# Designing a minibinder against S-adenosylmethionine decarboxylase

The target is S-adenosylmethionine decarboxylase from Deinococcaceae: MTGFADYGLAEGGRWVAEIYGCDFATIENLEVVKEAMTTAVVELGSDPATIHSVFHKFEPQGLSGSVMSPVALVTIHTWPEDNASATLDLYFYRSNVNPEAVIRKLTAAFGAQDTDHYHLWRGARRERNADGTLKELPHGGQDK

The starting binder has 64 residues: QSPKEILEELIAEYSKKIKTEKDIVDFIKLLIKEFGPKNSENREILELATDFIIDLYERVKKKQ

Structure prediction before any mutation:
């Protein structure tokens, strides 16, 4: 199994992040951001033929965009003027790909120097062992 | 009219109209143009909008 093992009982997850100290030129480049976001949606298990996206670059700076497939919805808003920061929201269904690896690759692509994030596994249910104790549920890793 | 009131009105108007993933994308386009990061005060409104977009996404997927 090559997927996200610590949400193996979950139907999916949501990862919300604020990233800071990004590479200014990267987060101002709409085509670079769109490609990175699209790659993340593909790596979360999407068929490229099913992807819809929308991006808009604001003047004098900043951009927003979303990339959607039947299995993932990823959204970004950037504030280059505010410590080269961005907000990322990844909502995804379970796949055979490790979502933490996808998320780390995405934030590294923007050159993030600092990340404050939260994640949630959806549909996970605690089960009991034969001795009546609760089975351990997988937990997503978090970095700060 | 405040940004939150504008968002609430847009949600009310569009919640019954959205049937497909394409409709969600079009709605996201509208929200981005209305509230995008031109103004740092919109961060909270964009987070609320994202929660609603996720809710719409789930509703559309469940009908498929």
């Amino acid at each position: 199994m090559t997927g996200f093992a610590d949400y193996g009982l979950a139907e999916g997850g949501r990862w919300v992040a604020e990233i800071y100290g990004c590479d200014f030129a990267t987060i101002e480049n709409l085509e670079v951001v769109k490609e990175a976001m699209t790659t993340a949606v593909v790596e979360l298990g999407s068929d490229p033929a099913t992807i819809h996206s929308v991006f808009h670059k604001f003047e004098p700076q900043g951009l927003s965009g979303s990339v959607m497939s039947p299995v993932a919805l990823v959204t970004i808003h950037t504030w280059p003027e505010d410590n080269a920061s961005a907000t990322l929201d990844l909502y995804f269904y379970r796949s055979n790909v490790n979502p933490e690896a996808v998320i780390r690759k995405l934030t590294a692509a923007f050159g993030a120097q600092d990340t404050d994030h939260y994640h949630l596994w959806r549909g996970a249910r605690r089960e009991r062992n034969a001795d009546g104790t609760l089975k351990e549920l997988p937990h997503g890793g978090q970095d700060k | 009219q405040s940004p939150k009131e504008i968002l609430e009105e847009l949600i009310a108007e569009y919640s019954k109209k959205i049937k497909t993933e394409k409709d969600i994308v079009d709605f996201i386009k509208l929200l981005i143009k209305e509230f995008g990061p031109k103004n740092s005060e919109n961060r909270e409104i964009l987070e609320l909008a994202t929660d609603f977009i996720i809710d719409l996404y789930e509703r559309v997927k469940k009908k498929q």

The site is a face of the target's β-strands and their neighboring loops. Binder helix 2 lies across target H52, V54, H56, F58 and M68. Helix 3 runs from target W79, past H77, D89 and R14, to Y91, Y93 and P70.

All structures and binding effects here are computed and would need experimental confirmation. Each trial makes substitutions in the best binder so far, called the reference.

## Trial 1: E21L, V25A, P37A, S40N

Together, these substitutions are predicted to boost binding. On helix 2, E21 packed only against target M68, while L21 also reaches S69 and P70, a plausible fit for a nonpolar side chain. Binder A25 and A37 give up their predecessors' packing, and position 40 still only grazes target W79. No single change can take the credit, and all four enter the reference.

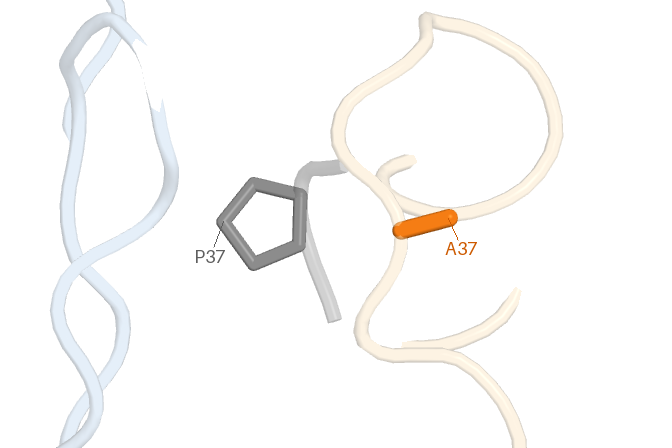
P37A, with no target residue close enough to draw; close-ups show old side chains in gray, new ones in orange and the target in blue. Dashes in these pictures mark polar contacts in a single prediction; a bond that most other predictions lack is treated as absent in the text.

## Trial 2: R43M

Predicted binding drops sharply. On helix 3, R43 packed against target W79, hydrogen-bonded to the T78 backbone and formed a salt bridge with E81. Methionine packs against target F58 and W79 but cannot replace those polar links, which probably explains the loss and an accompanying shift in pose. R43 stays.

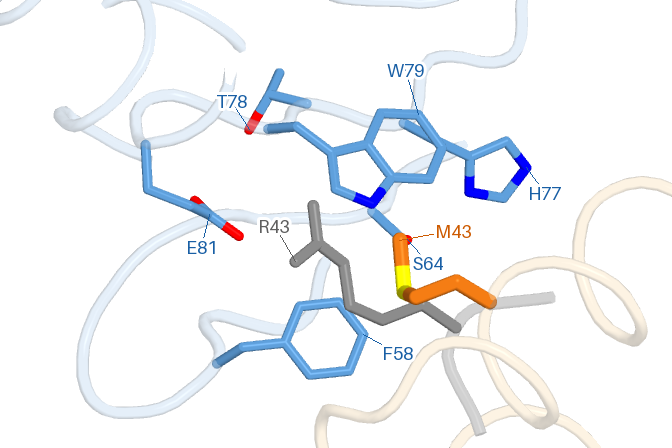
R43M beside target F58, T78, W79 and E81.

## Trial 3: I28A

This substitution is predicted to diminish binding. Isoleucine on helix 2 rested against target V54, which alanine hardly reaches, and several helix 3 hydrogen bonds also disappear. The position seems to need some nonpolar bulk, so I28 remains.

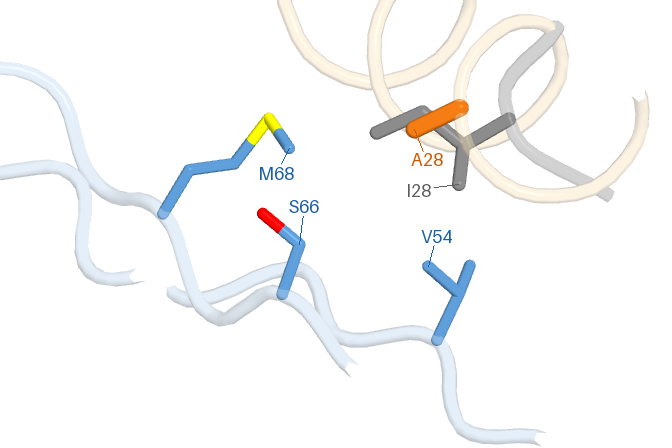
I28A with target V54, S66 and M68.

## Trial 4: E58G

Predicted binding is essentially unchanged. Late in helix 3, E58 hydrogen-bonded to target Y91 and Y93 and paired with R122, and glycine loses all of that. New contacts to target H56, T75 and H77 may compensate, or exposed polar bonds may simply add little. The reference stands.

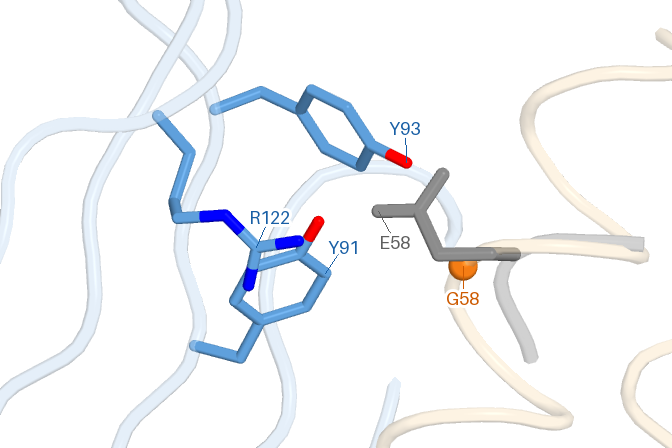
E58G near target Y91, Y93 and R122.

## Trial 5: I28V, K29V, I32V, K61M

This set leaves predicted binding about level. The three helix 2 valines preserve packing against target V54 and H56. At the end of helix 3, methionine lies against target P70 and Y93 as lysine did, suggesting that the hydrocarbon stem does the work. None is kept.

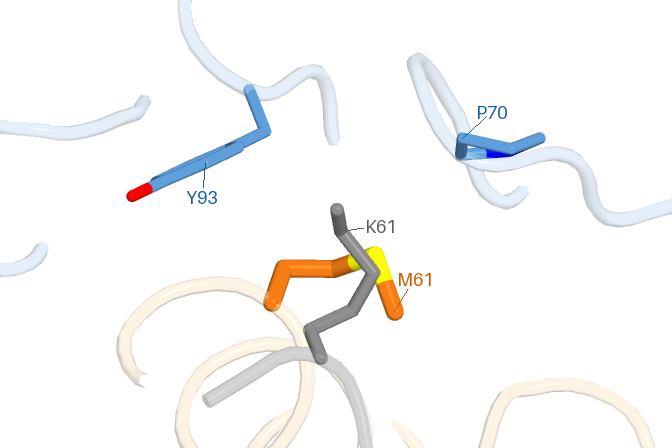
K61M against target P70 and Y93.

## Trial 6: G36L, R43H, L46R, K61F

The combination is predicted to diminish binding greatly. Binder H43 still meets target W79 but loses arginine's links to T78 and E81, a likely contributor given trial 2. Binder R46 moves from target F58 to H77 and W79, binder F61 loses target Y93, and L36 makes only glancing contact. The set is dropped.

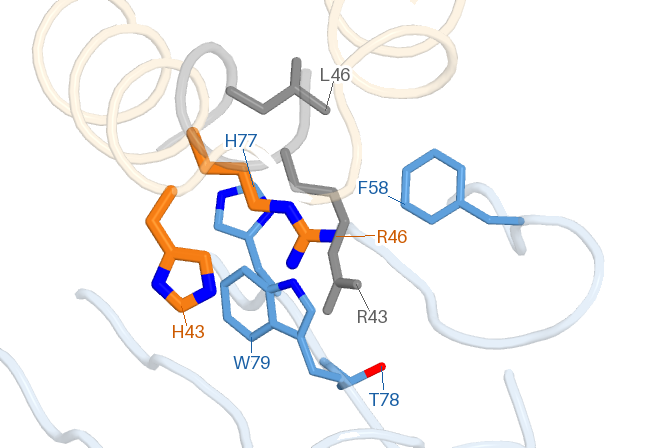
R43H and L46R near target F58, H77, T78 and W79.

## Trial 7: L21P

A steep fall in binding is predicted. Leucine covered target M68, S69 and P70, whereas the proline variant has no reliable bound pose. Proline probably removes that packing and may disturb the start of helix 2. L21 is retained.

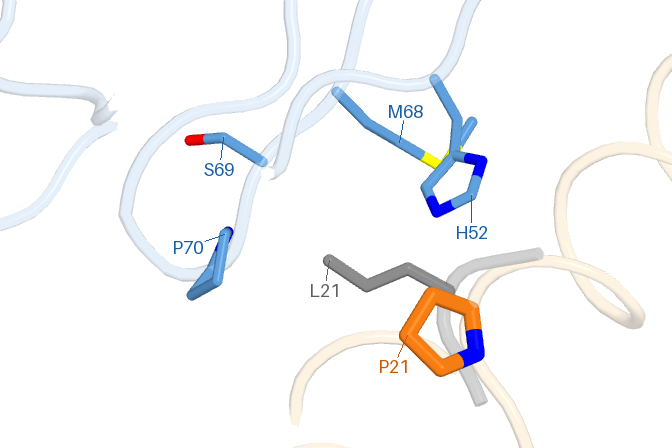
L21P beside target H52, M68, S69 and P70.

## Trial 8: I28T, G36F, K38H, E58M

These substitutions are predicted to diminish binding. On helix 2, F36 gains packing against target F58 and S64, but H38 loses lysine's salt bridge to target E81, and T28 sets a more polar group against target V54. Binder M58 trades its polar bonds for packing alone. The effects cannot be separated, and the reference holds.

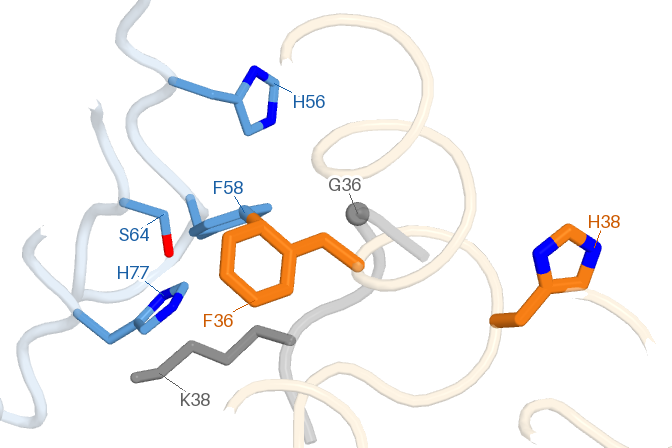
K38H and G36F near target H56, F58, S64 and H77.

## Trial 9: F35G, R43L, L46A, I54T

Predicted binding falls heavily, and the variant cannot be placed with confidence. Binder R43 loses its polar groups, while L46 and I54, which touched target F58 and R14/Y91 respectively, both shrink. F35 had no steady target contact, though glycine could loosen helix 2. All four are discarded.

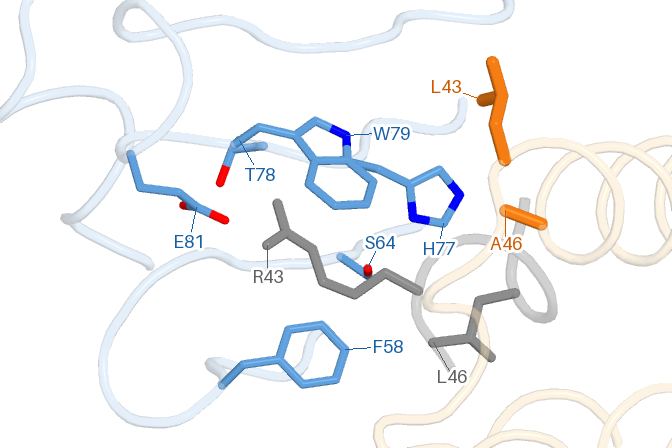
R43L and L46A laid onto the reference pose, near target F58, T78, W79 and E81.

## Trial 10: F35V, I45V

The pair is predicted to boost binding. Neither position, on helices 2 and 3 respectively, steadily touches the target before or after. Binder R43 gains a hydrogen bond to the target Q61 backbone, so the smaller side chains may act indirectly by letting the helices settle differently. Both join the reference.

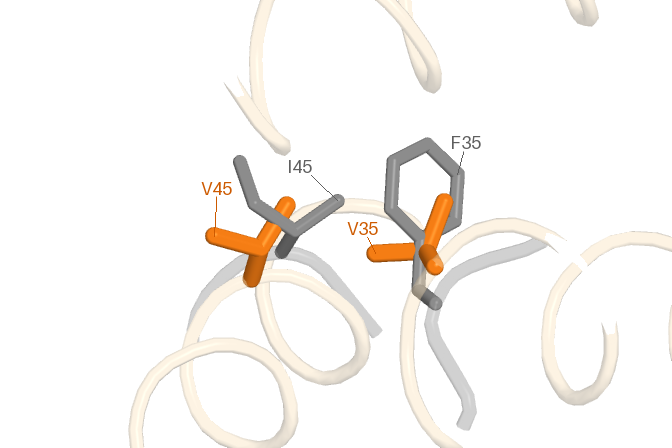
F35V and I45V, with no target residue close enough to draw.

## Trial 11: R43I, L46H

These changes are predicted to diminish binding severely. Short, nonpolar I43 loses all of arginine's steady contacts, including those to target Q61, T78 and E81. Binder H46 packs against target H77, which leucine only brushed, but neighboring E47 loses its hold on target H77 and W79. Neither is adopted.

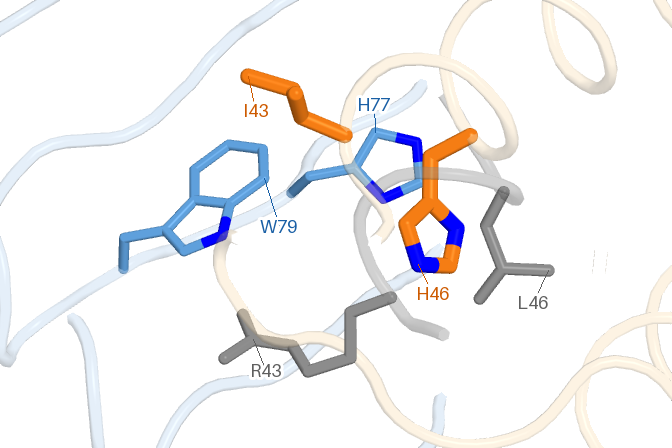
R43I and L46H near target H77 and W79.

## Trial 12: A25K, A37L

A large loss of binding is predicted, with no dependable pose. Both helix 2 alanines sat just off the target, A25 by its H52, V54 and M68, and A37 by its H56 and F58. Longer side chains may crowd these gaps, and lysine brings charge to a largely nonpolar patch. The alanines stay.

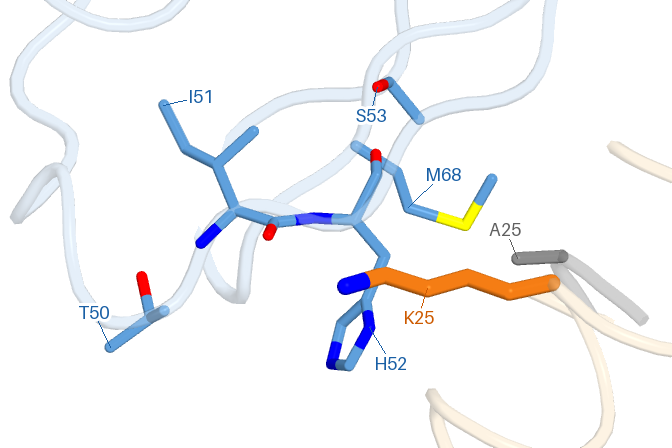
A25K laid onto the reference pose, near target H52, S53 and M68.

## Trial 13: N39P

Proline here is predicted to diminish binding. N39, in the loop between helices 2 and 3, had no steady target contact. P39 packs against target F58, but binder R43 loses that ring and its bonds to the target Q61 and T78 backbone. A stiffer loop may misplace the arginine, and N39 remains.

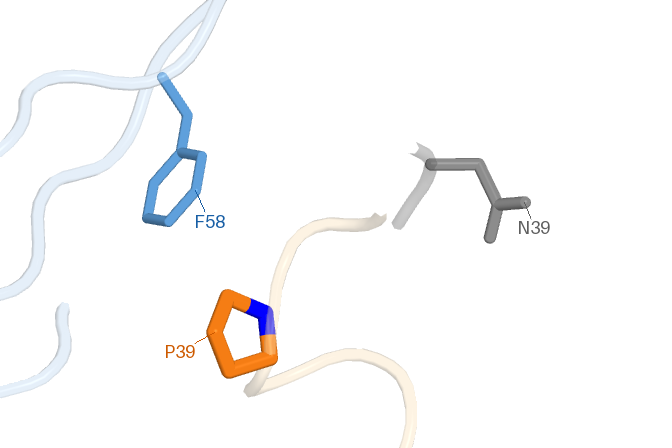
N39P beside target F58.

## Trial 14: L46V, T50E

Predicted binding declines. In the middle of helix 3, V46 gains packing against target H77 and W79. T50 packed against target D89, whereas E50 hydrogen-bonds to target H77 but brings a negative charge close to that aspartate. Repulsion may contribute, as may the loss of binder R43's bonds to the target backbone. The reference is unchanged.

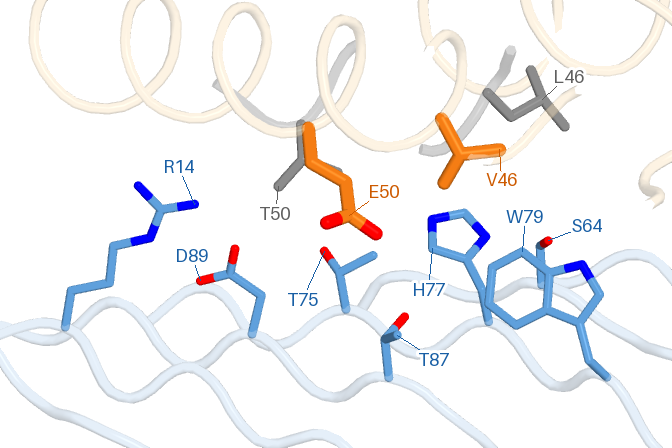
T50E and L46V among target T75, H77, W79 and D89.

## Trial 15: L21P, A37S, N40Y, Y57Q

This set is predicted to diminish binding drastically, leaving no credible pose. Binder Y57 had hydrogen-bonded to the target backbone from S69 to A72 and packed against L73, Y91 and Y93, while A37 and N40 were peripheral. L21P alone did comparable damage, so the cost of losing the tyrosine is unknown. Nothing carries forward.

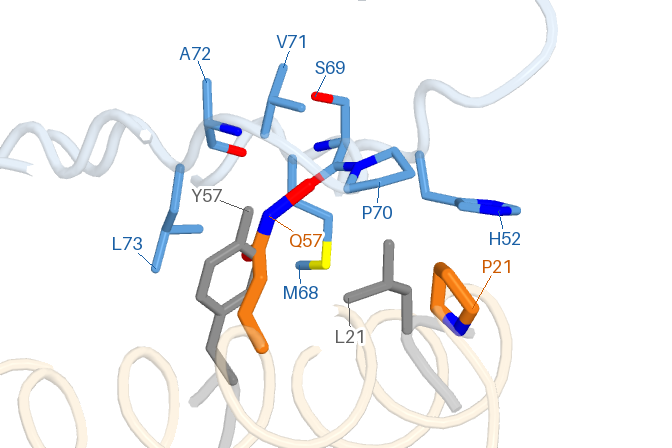
Y57Q and L21P around target M68, S69, P70, V71, A72 and L73.

## Trial 16: N42G

Glycine here is predicted to boost binding. Position 42, early in helix 3, has no steady target contact in either form. Binder L46 now packs against target H77, perhaps after a small adjustment of the helix, but the contacts do not fully explain the gain. G42 enters the reference.

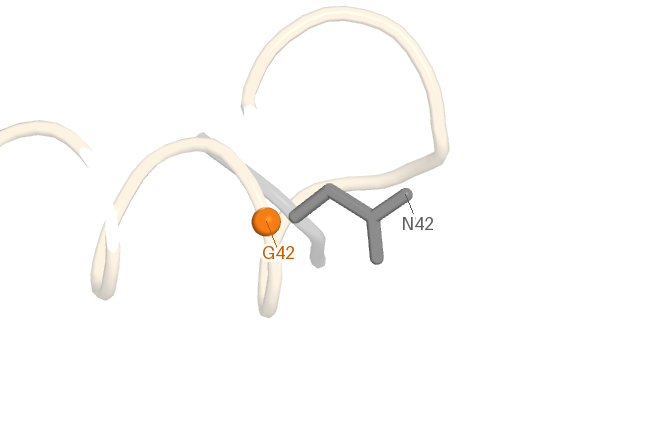
N42G, with no target residue close enough to draw.

## Trial 17: K19Q, K22E, E44Y, E47Q

Little changes in predicted binding. Binder Q47 keeps glutamate's hydrogen bonds to target W79 and T87, suggesting that they do not need a charge. Binder Y44 and E22 still pack against target W79 and H52 respectively, and loop position 19 stays clear of the target. The reference stands.

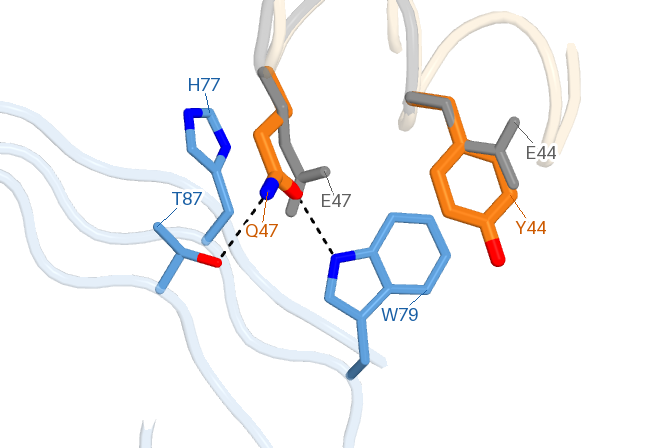
E47Q and E44Y with target H77, W79 and T87.

## Trial 18: I54T

The predicted effect on binding is neutral. On helix 3, threonine packs against target R14 and Y91 as isoleucine did, perhaps because both are β-branched and these neighbors tolerate some polarity. I54T alone is therefore unlikely to explain trial 9. I54 stays.

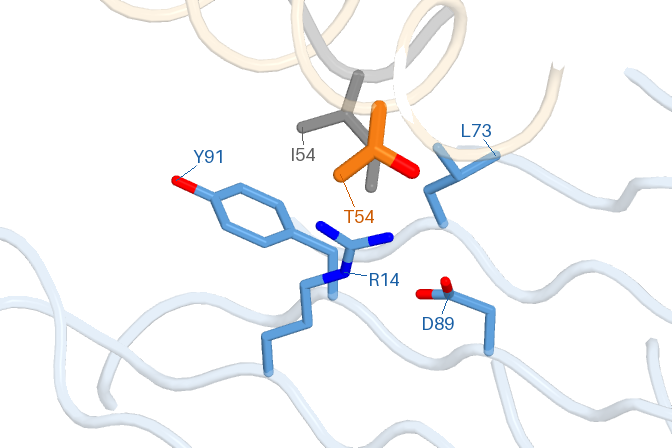
I54T among target R14, L73, D89 and Y91.

## Trial 19: K22Q, R43K, E47R, D51S

Together these are predicted to diminish binding. Binder K43 keeps the bond to the target T78 backbone but loses Q61 and E81, and R47 packs without glutamate's hydrogen bonds. S51 avoids a like-charge approach to target D89 but reduces the salt bridge with R14 to a hydrogen bond. Binder Q22's new bond to target H52 apparently cannot make up the difference, and the set is dropped.

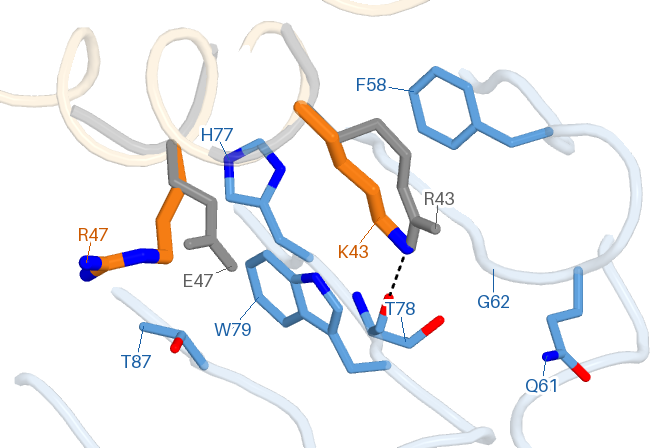
R43K and E47R near target F58, Q61, T78, W79 and T87.

## What this target wants

The best design comes from trial 16 and carries E21L, V25A, F35V, P37A, S40N, N42G and I45V. It is predicted to bind far better than the start, with a confidently modelled interface.

Its sequence is: QSPKEILEELIAEYSKKIKTLKDIADFIKLLIKEVGAKNNEGREVLELATDFIIDLYERVKKKQ

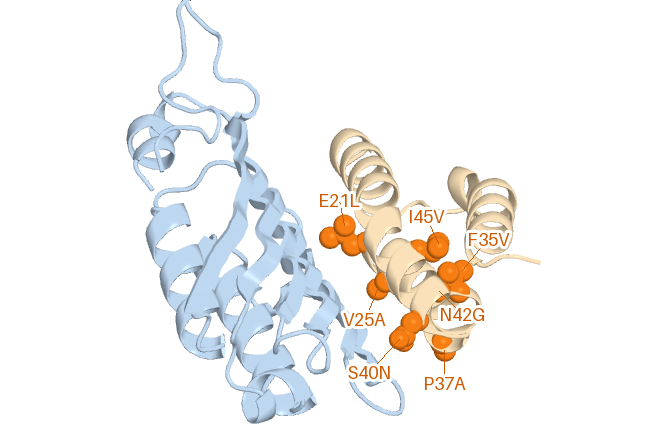
The final complex, with the target in pale blue, the binder in pale orange and side chains that differ from the start as orange spheres.

On helix 2, the predictions favor nonpolar packing: L21 against target M68 to P70, isoleucine or perhaps valine at 28 against target V54, and I32 against target H56 and F58. Small residues appear to suit binder positions 25 and 37.

On helix 3, they favor R43, which combines aromatic packing, backbone hydrogen bonds and a salt bridge around target W79. Every variant replacing it fares worse, though only R43M isolates the effect. Binder position 47 appears to suit glutamate or glutamine, D51 pairs with target R14, and Y57 contacts the target's S69 to L73 turn extensively, although it is never tested alone. Binder positions 54 and 58 are more forgiving, and smaller residues away from the interface, G42 and the V35/V45 pair, improve predicted binding.

The predictions argue against proline at binder positions 21 and 39, alanine at 28 and, less certainly, a long charged side chain at 25 or an acid at 50 beside target D89.